# Designing a minibinder against anaerobic ribonucleoside-triphosphate reductase activating protein

The surface covered on this bacterial activating protein consisted of a strand near its amino terminus, the following loop and a neighbouring helix, with further contacts toward the carboxyl terminus. All structures and binding outcomes here were computed, and none was measured.

Target sequence: MRYSGLQIVFQEIPNEISLAIHFTGCPLKCKGCHSNDLWNPASGFDLDALKFDQIVTQYSKYISCVVFMGGEWQLASLIEMIQVAKKHNKKIALYTGLQFDEIPQVLISNLDYLKYGPYIHERGGLSSEITNQRLINLKTNEELNSFFKEDTNDSLN

Starting binder, 92 residues: NDNPPLTLKIRVLGRTIIHELVESDSDGNLTFRNREEDSDTEETVVIRLYEEDGYDYVEITITDSDGTVRRYRQRYDELKFSSRGLIMEEIN

A model of the two together, with the target as the first chain:
């Protein structure tokens, strides 16, 4: 697989500090997408399970979760990297542009969190009241979109 | 050899901060700094993990370009976030 970024993220998965892996070569070309390099399969850097294990080892104490930003178009490699993260006792999350019924069951069964649905500019992202996207805790079946919605309590923090 | 730099993405008081790792010290502190075309906008974020009174904490220290320092912390076992970012009290 190839990837363009490694990121420690604090809000993509509520209540987790996550290592985010931004894969390249996404076949989806969403209107208004900010990550255009994700469309080019030749862009980024090589990543295999051995290199991923070294990366997770290096940052393990800072993170509770690994969130894969795409990568489902190379399912076998993605599953292998999920197993590496599980070896490090990390929760597993996926952000995908697929609809829920398009996601392979073998992938679903390995996740703790799932964000699904293509980005549709007119509907917005997780913070939008009309979004088609969902973020789900797959262990509790709780929808987590409410964590992304603005409220007046933010002015009191 | 070919790795992208580690970046940090954190939201604090409605502002999203994206900075690149510039230092990892022997105490396990990670220092992130904005990569920039203009030196007048330098901002530093330090992630620090430590134990106090039997609890593990994550501490975020933000130093603005004018030298203003803001520190935030939360217990690692009780991480809480809102739409505006990390839910924490500023510490002196």
């Amino acid at each position: 697989m190839r990837y363009s970024g490694l990121q420690i993220v604090f809000q993509e998965i509520p209540n987790e500090i996550s290592l985010a892996i931004h894969f390249t070569g996404c076949p989806l070309k969403c209107k208004g997408c900010h990550s255009n390099d994700l469309w080019n399969p030749a862009s980024g850097f090589d990543l295999d399970a051995l290199k991923f294990d070294q990366i997770v080892t290096q940052y393990s104490k800072y993170i509770s979760c690994v969130v894969f930003m795409g990568g489902e178009w190379q399912l076998a490699s993605l599953i292998e990297m999920i197993q590496v993260a599980k070896k490090h006792n990390k929760k597993i999350a996926l952000y995908t542009g697929l609809q829920f019924d398009e996601i392979p069951q073998v992938l679903i069964s390995n996740l703790d969190y799932l964000k699904y649905g293509p980005y549709i500019h007119e509907r917005g992202g997780l913070s939008s009241e009309i979004t088609n996207q969902r973020l789900i805790n797959l262990k509790t079946n709780e929808e987590l979109n409410s964590f992304f919605k603005e409220d007046t309590n933010d002015s009191l923090n | 050899n070919d790795n992208p730099p580690l970046t940090l993405k954190i939201r604090v008081l409605g502002r999203t901060i994206i900075h690149e790792l510039v230092e990892s010290d022997s105490d396990g502190n990670l220092t992130f700094r904005n990569r920039e075309e203009d030196s007048d906008t330098e901002e530093t974020v330090v992630i620090r993990l430590y134990e106090e009174d039997g609890y593990d904490y994550v501490e975020i220290t933000i130093t603005d370009s004018d030298g203003t320092v803001r520190r935030y912390r939360q217990r690692y076992d009780e991480l809480k976030f809102s739409s505006r970012g990390l839910i924490m009290e500023e510490i002196n």

Binder Thr7 and Lys9 paired their backbones with target Leu6, Ile8 and Phe10. Hydrophobic binder side chains gathered around target Phe10 and Ile17, while binder Leu30, Leu49 and Tyr76 met target Tyr62. Each trial made replacements in the binder and was compared with the template, the best design so far.

## Trial 1: Lys9Val

Lys9Val was predicted to be damaging. In the binder's first strand, lysine had formed a salt bridge with target Glu12 and a backbone bond with target Phe10. Short, uncharged valine lost both, and a new bridge from binder Arg11 to Glu12 apparently did not compensate.

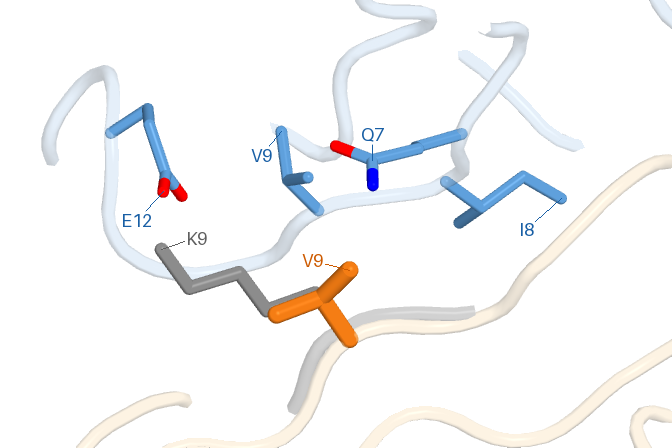
Lys9Val beside target Gln7, Ile8, Val9 and Glu12, with the old side chain gray, the new one orange and target residues blue. Each close-up shows one of several predicted models, with close polar atoms joined by dashes; the text counts only contacts that most of the models share.

## Trial 2: Pro4Leu, Lys9Asp, Leu49Ala, Tyr76Trp

With these four replacements, the modelled interface deteriorated. Asp9 put a negative charge near target Glu12, a plausible source of repulsion. Trp76 kept tyrosine's packing but lost its hydrogen bonds to the backbone of target Tyr62, Ile63 and Ser64. Leu4 and Ala49 retained their packing partners.

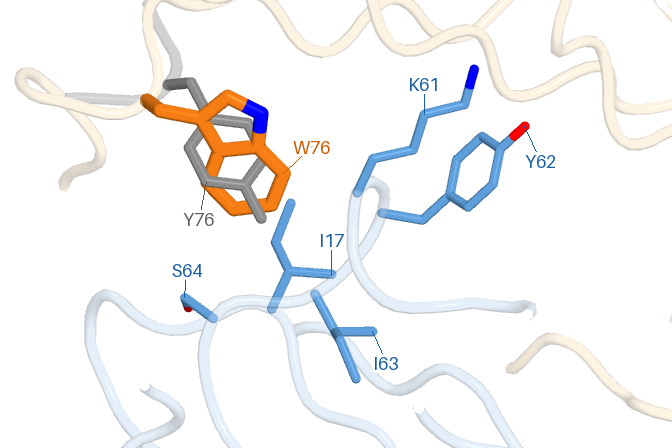
Tyr76Trp with target Ile17, Lys61, Tyr62, Ile63 and Ser64.

## Trial 3: Thr7Gln, Lys9Leu, Asn29Gln, Leu30Tyr

This combination was expected to be a much weaker binder. Leu9 gave up the bonds to target Glu12 and Phe10, and binder Ile10 and Ile47 left Phe10. Gln7 preserved the strand pairing, Gln29 made no lasting contact, and Tyr30 additionally reached target Tyr59. No single replacement could be blamed.

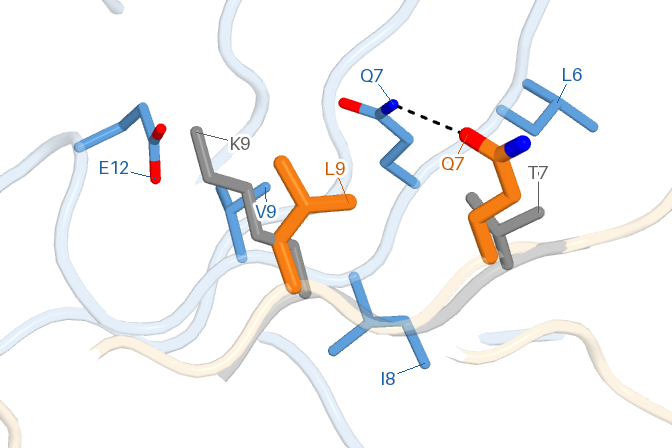
Lys9Leu and Thr7Gln along target Leu6, Gln7, Ile8, Val9 and Glu12.

## Trial 4: Lys9Asn, Gly28Met, Leu30Tyr, Tyr76Arg

The modelled interface deteriorated sharply. Asn9 kept both backbone bonds but lacked the salt bridge to target Glu12. Met28 lost glycine's backbone bond to target Tyr62, and Arg76 no longer packed against target Ile17. New hydrogen bonds, including one from Tyr30 to target Gln58, seemingly could not offset these losses.

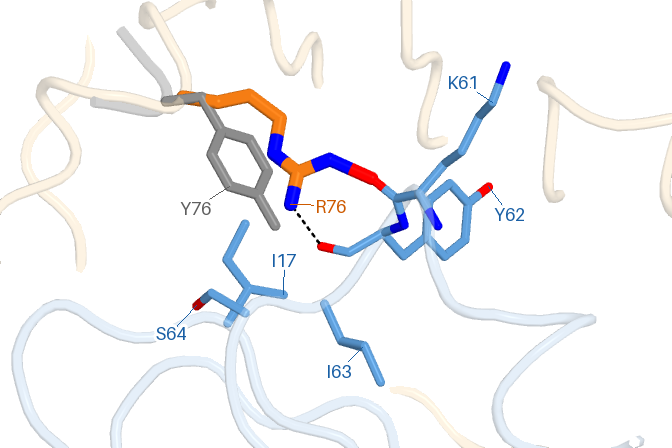
Tyr76Arg near target Ile17, Lys61, Tyr62, Ile63 and Ser64.

## Trial 5: Asp2Asn, Pro5Ile, Ser24Glu, Arg35Thr

Together these replacements were predicted to be advantageous, and the design became the template. Asn2 kept a backbone bond to target Lys51 but stopped packing against target Phe45. Ile5 only grazed target Leu6, Glu24 brushed target Gln58, Tyr59 and Tyr62, and Thr35 lay off the interface. These sparse contacts did not explain the gain.

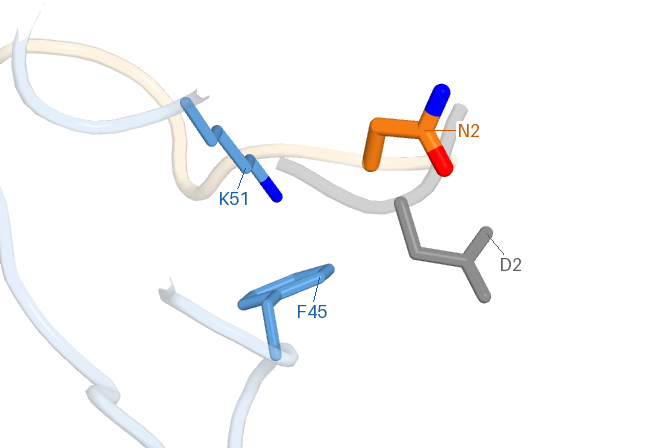
Asp2Asn beside target Phe45 and Lys51.

## Trial 6: Tyr76Ser

Tyr76Ser was predicted to be tolerated. The loop tyrosine had packed against target Ile17, Tyr62 and Ser64 and bonded to the target backbone, whereas serine made no persistent contact. Those interactions therefore appeared dispensable, though the template kept its tyrosine.

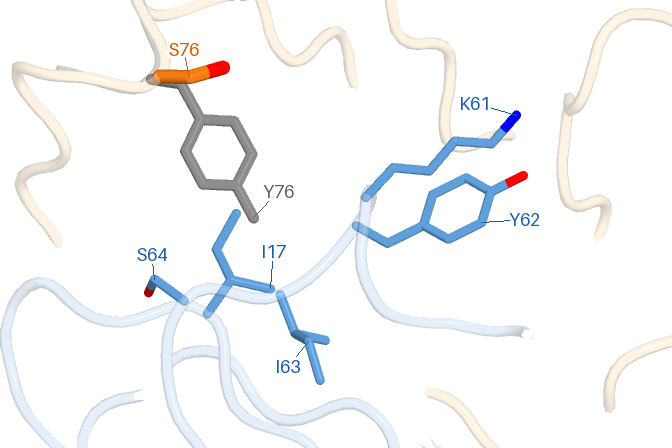
Tyr76Ser opposite target Ile17, Lys61, Tyr62, Ile63 and Ser64.

## Trial 7: Asn3Gln, Leu30Met, Leu49Trp, Ile60Val

These replacements left predicted binding essentially unchanged and were not kept. Gln3 held its hydrogen bond to target Lys51 but lost the one to target Tyr3. Met30 extended to target Ile8 and Tyr59, Trp49 retained leucine's partners, and the shorter Val60 drew back from target Phe10. Gains and losses may have cancelled.

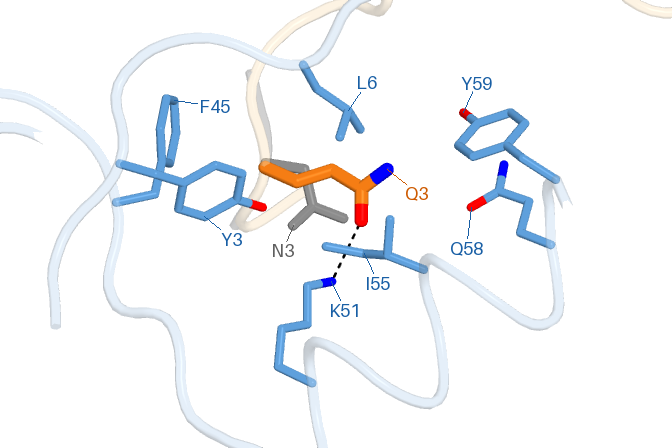
Asn3Gln with target Tyr3, Phe45, Lys51 and nearby residues.

## Trial 8: Val58Leu

Val58Leu made no clear difference to the modelled interface, and the template stood. In the binder's fifth strand, valine had touched target Ile17. The longer leucine reached target Phe10 instead, while binder Ile60 lost that ring, suggesting an exchange of packing with no net gain.

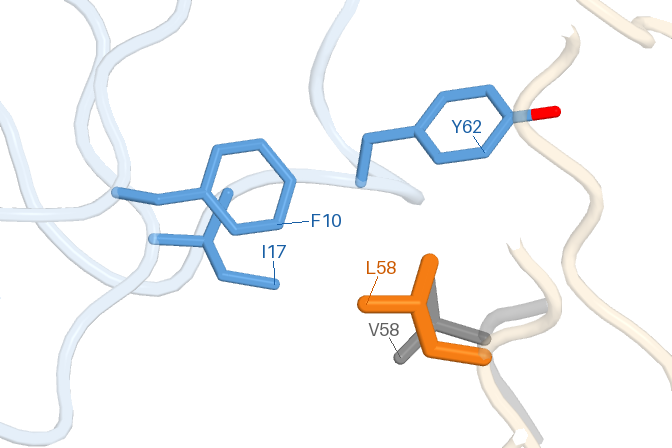
Val58Leu among target Phe10, Ile17 and Tyr62.

## Trial 9: Arg11Tyr

The prediction for Arg11Tyr was neutral, so it was not adopted. Arginine, in the first strand, had packed against target Gln11 and paired with target Asp151; tyrosine merely skimmed Gln11. This salt bridge seemed to matter little.

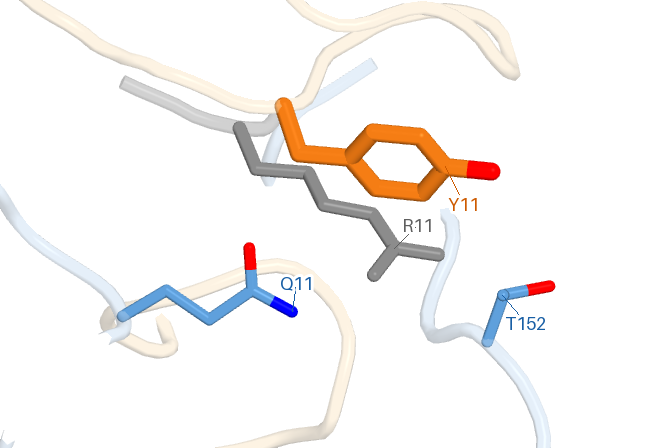
Arg11Tyr near target Gln11 and Thr152, with the old binder laid onto the new pose.

## Trial 10: Asn1Asp, Asn3Glu, Leu8Val, Ile10Lys

This set was predicted to be severely damaging. Asp1 remained peripheral, Glu3 gained a salt bridge to target Lys51, and Val8 kept its partners. Lys10, however, abandoned isoleucine's packing on target Phe10, which also lost contact with binder Lys9 and Ile47. Introducing a charge into this hydrophobic cluster was a likely, though not isolated, cause.

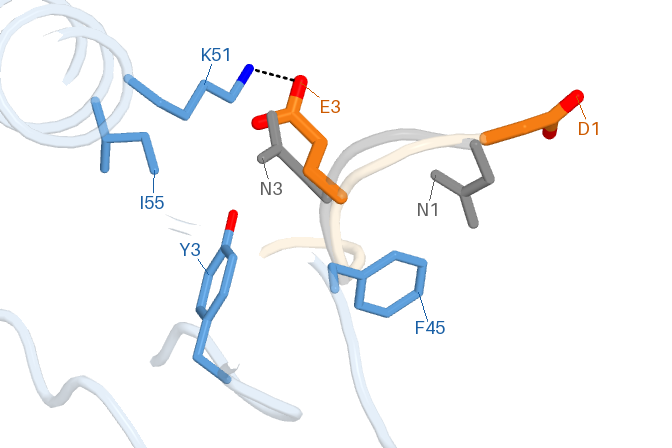
Asn3Glu and Asn1Asp with target Tyr3, Phe45, Lys51 and Ile55.

## Trial 11: Thr16Val

Thr16Val was tolerated in the model but not retained. Threonine, in the second strand, had touched target Leu156 near the chain's end. Valine lost this contact, which was presumably of little value.

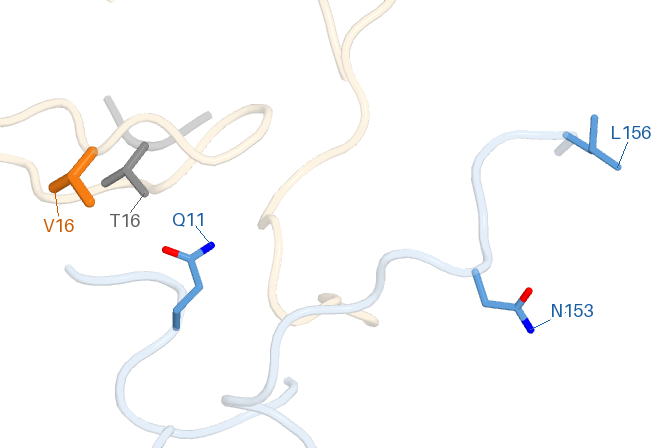
Thr16Val near target Gln11, Asn153 and Leu156.

## Trial 12: Thr7Gly

Predicted binding held steady with Thr7Gly, and the template was unchanged. Glycine lost the hydrogen bond to target Gln7 but still paired with target Leu6 and Ile8, suggesting that this position worked mainly through its backbone.

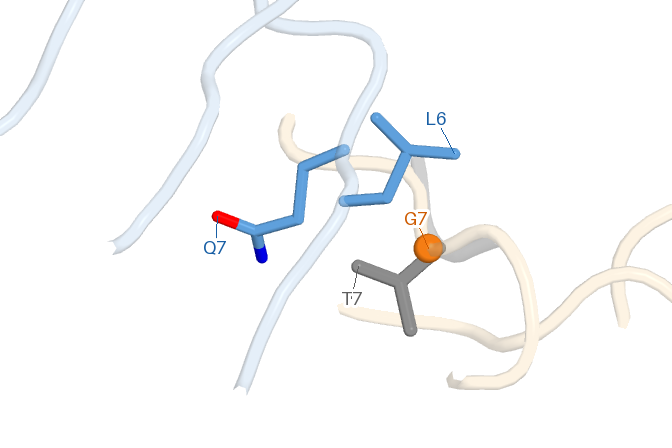
Thr7Gly opposite target Leu6 and Gln7.

## Trial 13: Leu8Val, Leu79Ala, Ser83Thr, Leu86Asp

The four replacements were predicted to be tolerated and were not carried forward. Val8 stayed on target Phe10 but left target Ile8, which binder Ile47 picked up. Ala79 released target Ile17, Asp86 released Phe10, and Thr83 remained marginal. Even binder Lys9's backbone bond to Phe10 was lost, so the contacts did not account for the neutral result.

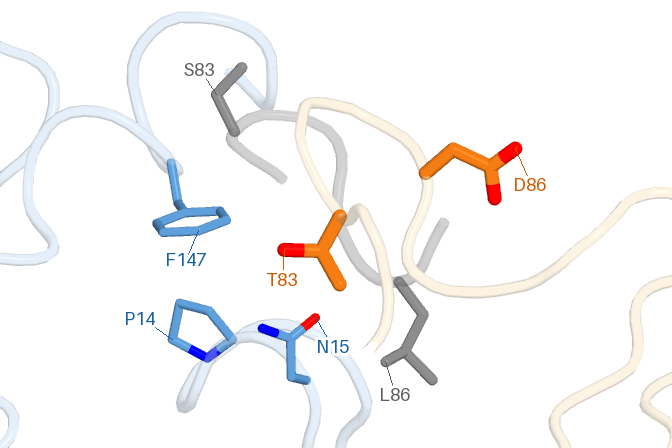
Ser83Thr and Leu86Asp near target Pro14, Asn15 and Phe147, with the old binder laid onto the new pose.

## Trial 14: Leu49Thr

The modelled interface improved with Leu49Thr, giving a new template. Leucine, in the fourth strand, had packed against target Lys61 and Tyr62; threonine touched only Tyr62. Binder Tyr76 meanwhile shifted a hydrogen bond from the backbone of target Ile63 to that of Lys61. A small, polar, strand-favouring residue may suit this spot, although tryptophan had been tolerated alongside other replacements.

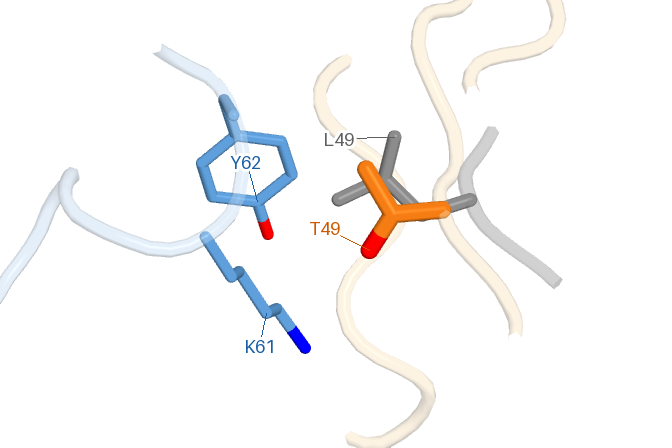
Leu49Thr against target Lys61 and Tyr62.

## Trial 15: Tyr76Leu, Leu79Phe, Phe81Leu, Arg84Tyr

This remodelled loop was expected to give a weaker binder. Leu76 lost tyrosine's hydrogen bonds and, like Leu81, left target Ile17. Phe79 lost target Glu16, and Tyr84 made no stable contact. Because serine had been tolerated at 76, the combined loss of packing was a more plausible cause than the missing tyrosine alone.

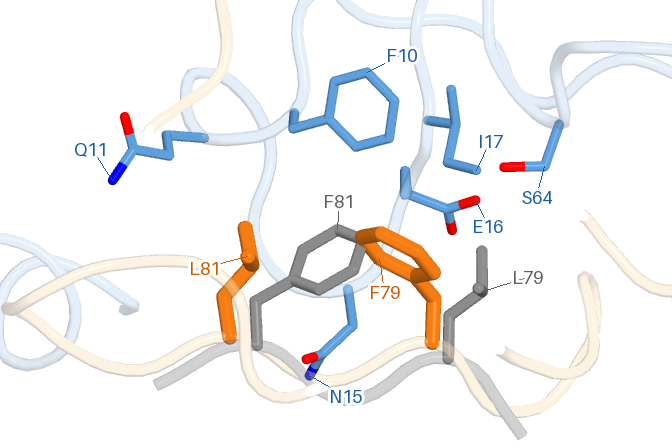
Phe81Leu and Leu79Phe with target Phe10, Gln11, Asn15, Glu16, Ile17 and Ser64.

## Trial 16: Thr7Ala, Gly28Glu, Leu30Phe, Leu79Phe

A much weaker binder was predicted for this combination. Ala7 and Glu28 kept their backbone bonds, Phe30 added target Tyr59, and Phe79 again lost target Glu16. Elsewhere, backbone bonds from binder Lys9 to target Phe10 and binder Phe81 to target Asn15 disappeared. The larger side chains may have unsettled the fit.

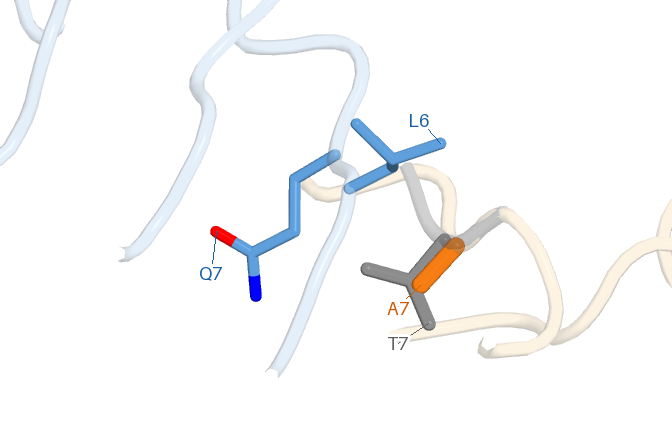
Thr7Ala beside target Leu6 and Gln7.

## Trial 17: Val58Leu

On the template containing Thr49, Val58Leu was predicted to be damaging. Leucine kept target Ile17 and added target Phe10, while binder Arg11 lost a salt bridge to target Glu150. Since Arg11 had earlier appeared dispensable, the contacts offered no clear explanation. The effect of this replacement may depend on its background.

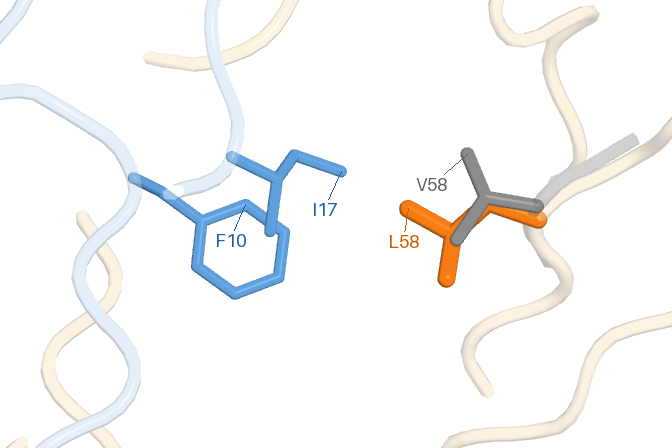
Val58Leu next to target Phe10 and Ile17.

## The final design

The best design came from trial 14 and carried Asp2Asn, Pro5Ile, Ser24Glu, Arg35Thr and Leu49Thr. It was predicted to be a stronger binder than the start, with a confidently modelled interface in which binder Glu24 hydrogen-bonded to target Gln58.

Final sequence: NNNPILTLKIRVLGRTIIHELVEEDSDGNLTFRNTEEDSDTEETVVIRTYEEDGYDYVEITITDSDGTVRRYRQRYDELKFSSRGLIMEEIN

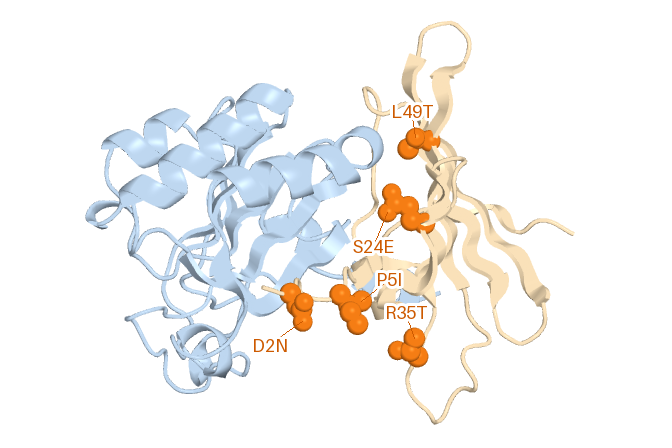
The final complex, with the target pale blue, the binder pale orange and side chains that differ from the start as orange spheres.

## What this target wants from a binder

The predictions favoured a strand paired through binder positions 7 and 9 with target Leu6, Ile8 and Phe10. Position 7 needed little beyond its backbone, whereas 9 did best as lysine, reaching target Glu12. Around target Phe10 and Ile17, the preferred design kept hydrophobic residues at binder 8, 10, 47, 58, 60 and 81, with valine the safer choice at 58. Facing target Tyr62, it had glycine at 28, leucine at 30 and threonine at 49. Binder Arg11, Thr16 and Tyr76 were individually replaceable.

The models argued against removing the positive charge at 9. Lysine at 10, larger residues at 28, aromatic rings at 30 and phenylalanine at 79 also warrant caution, since they appeared only in designs predicted to be weaker, though always with other replacements.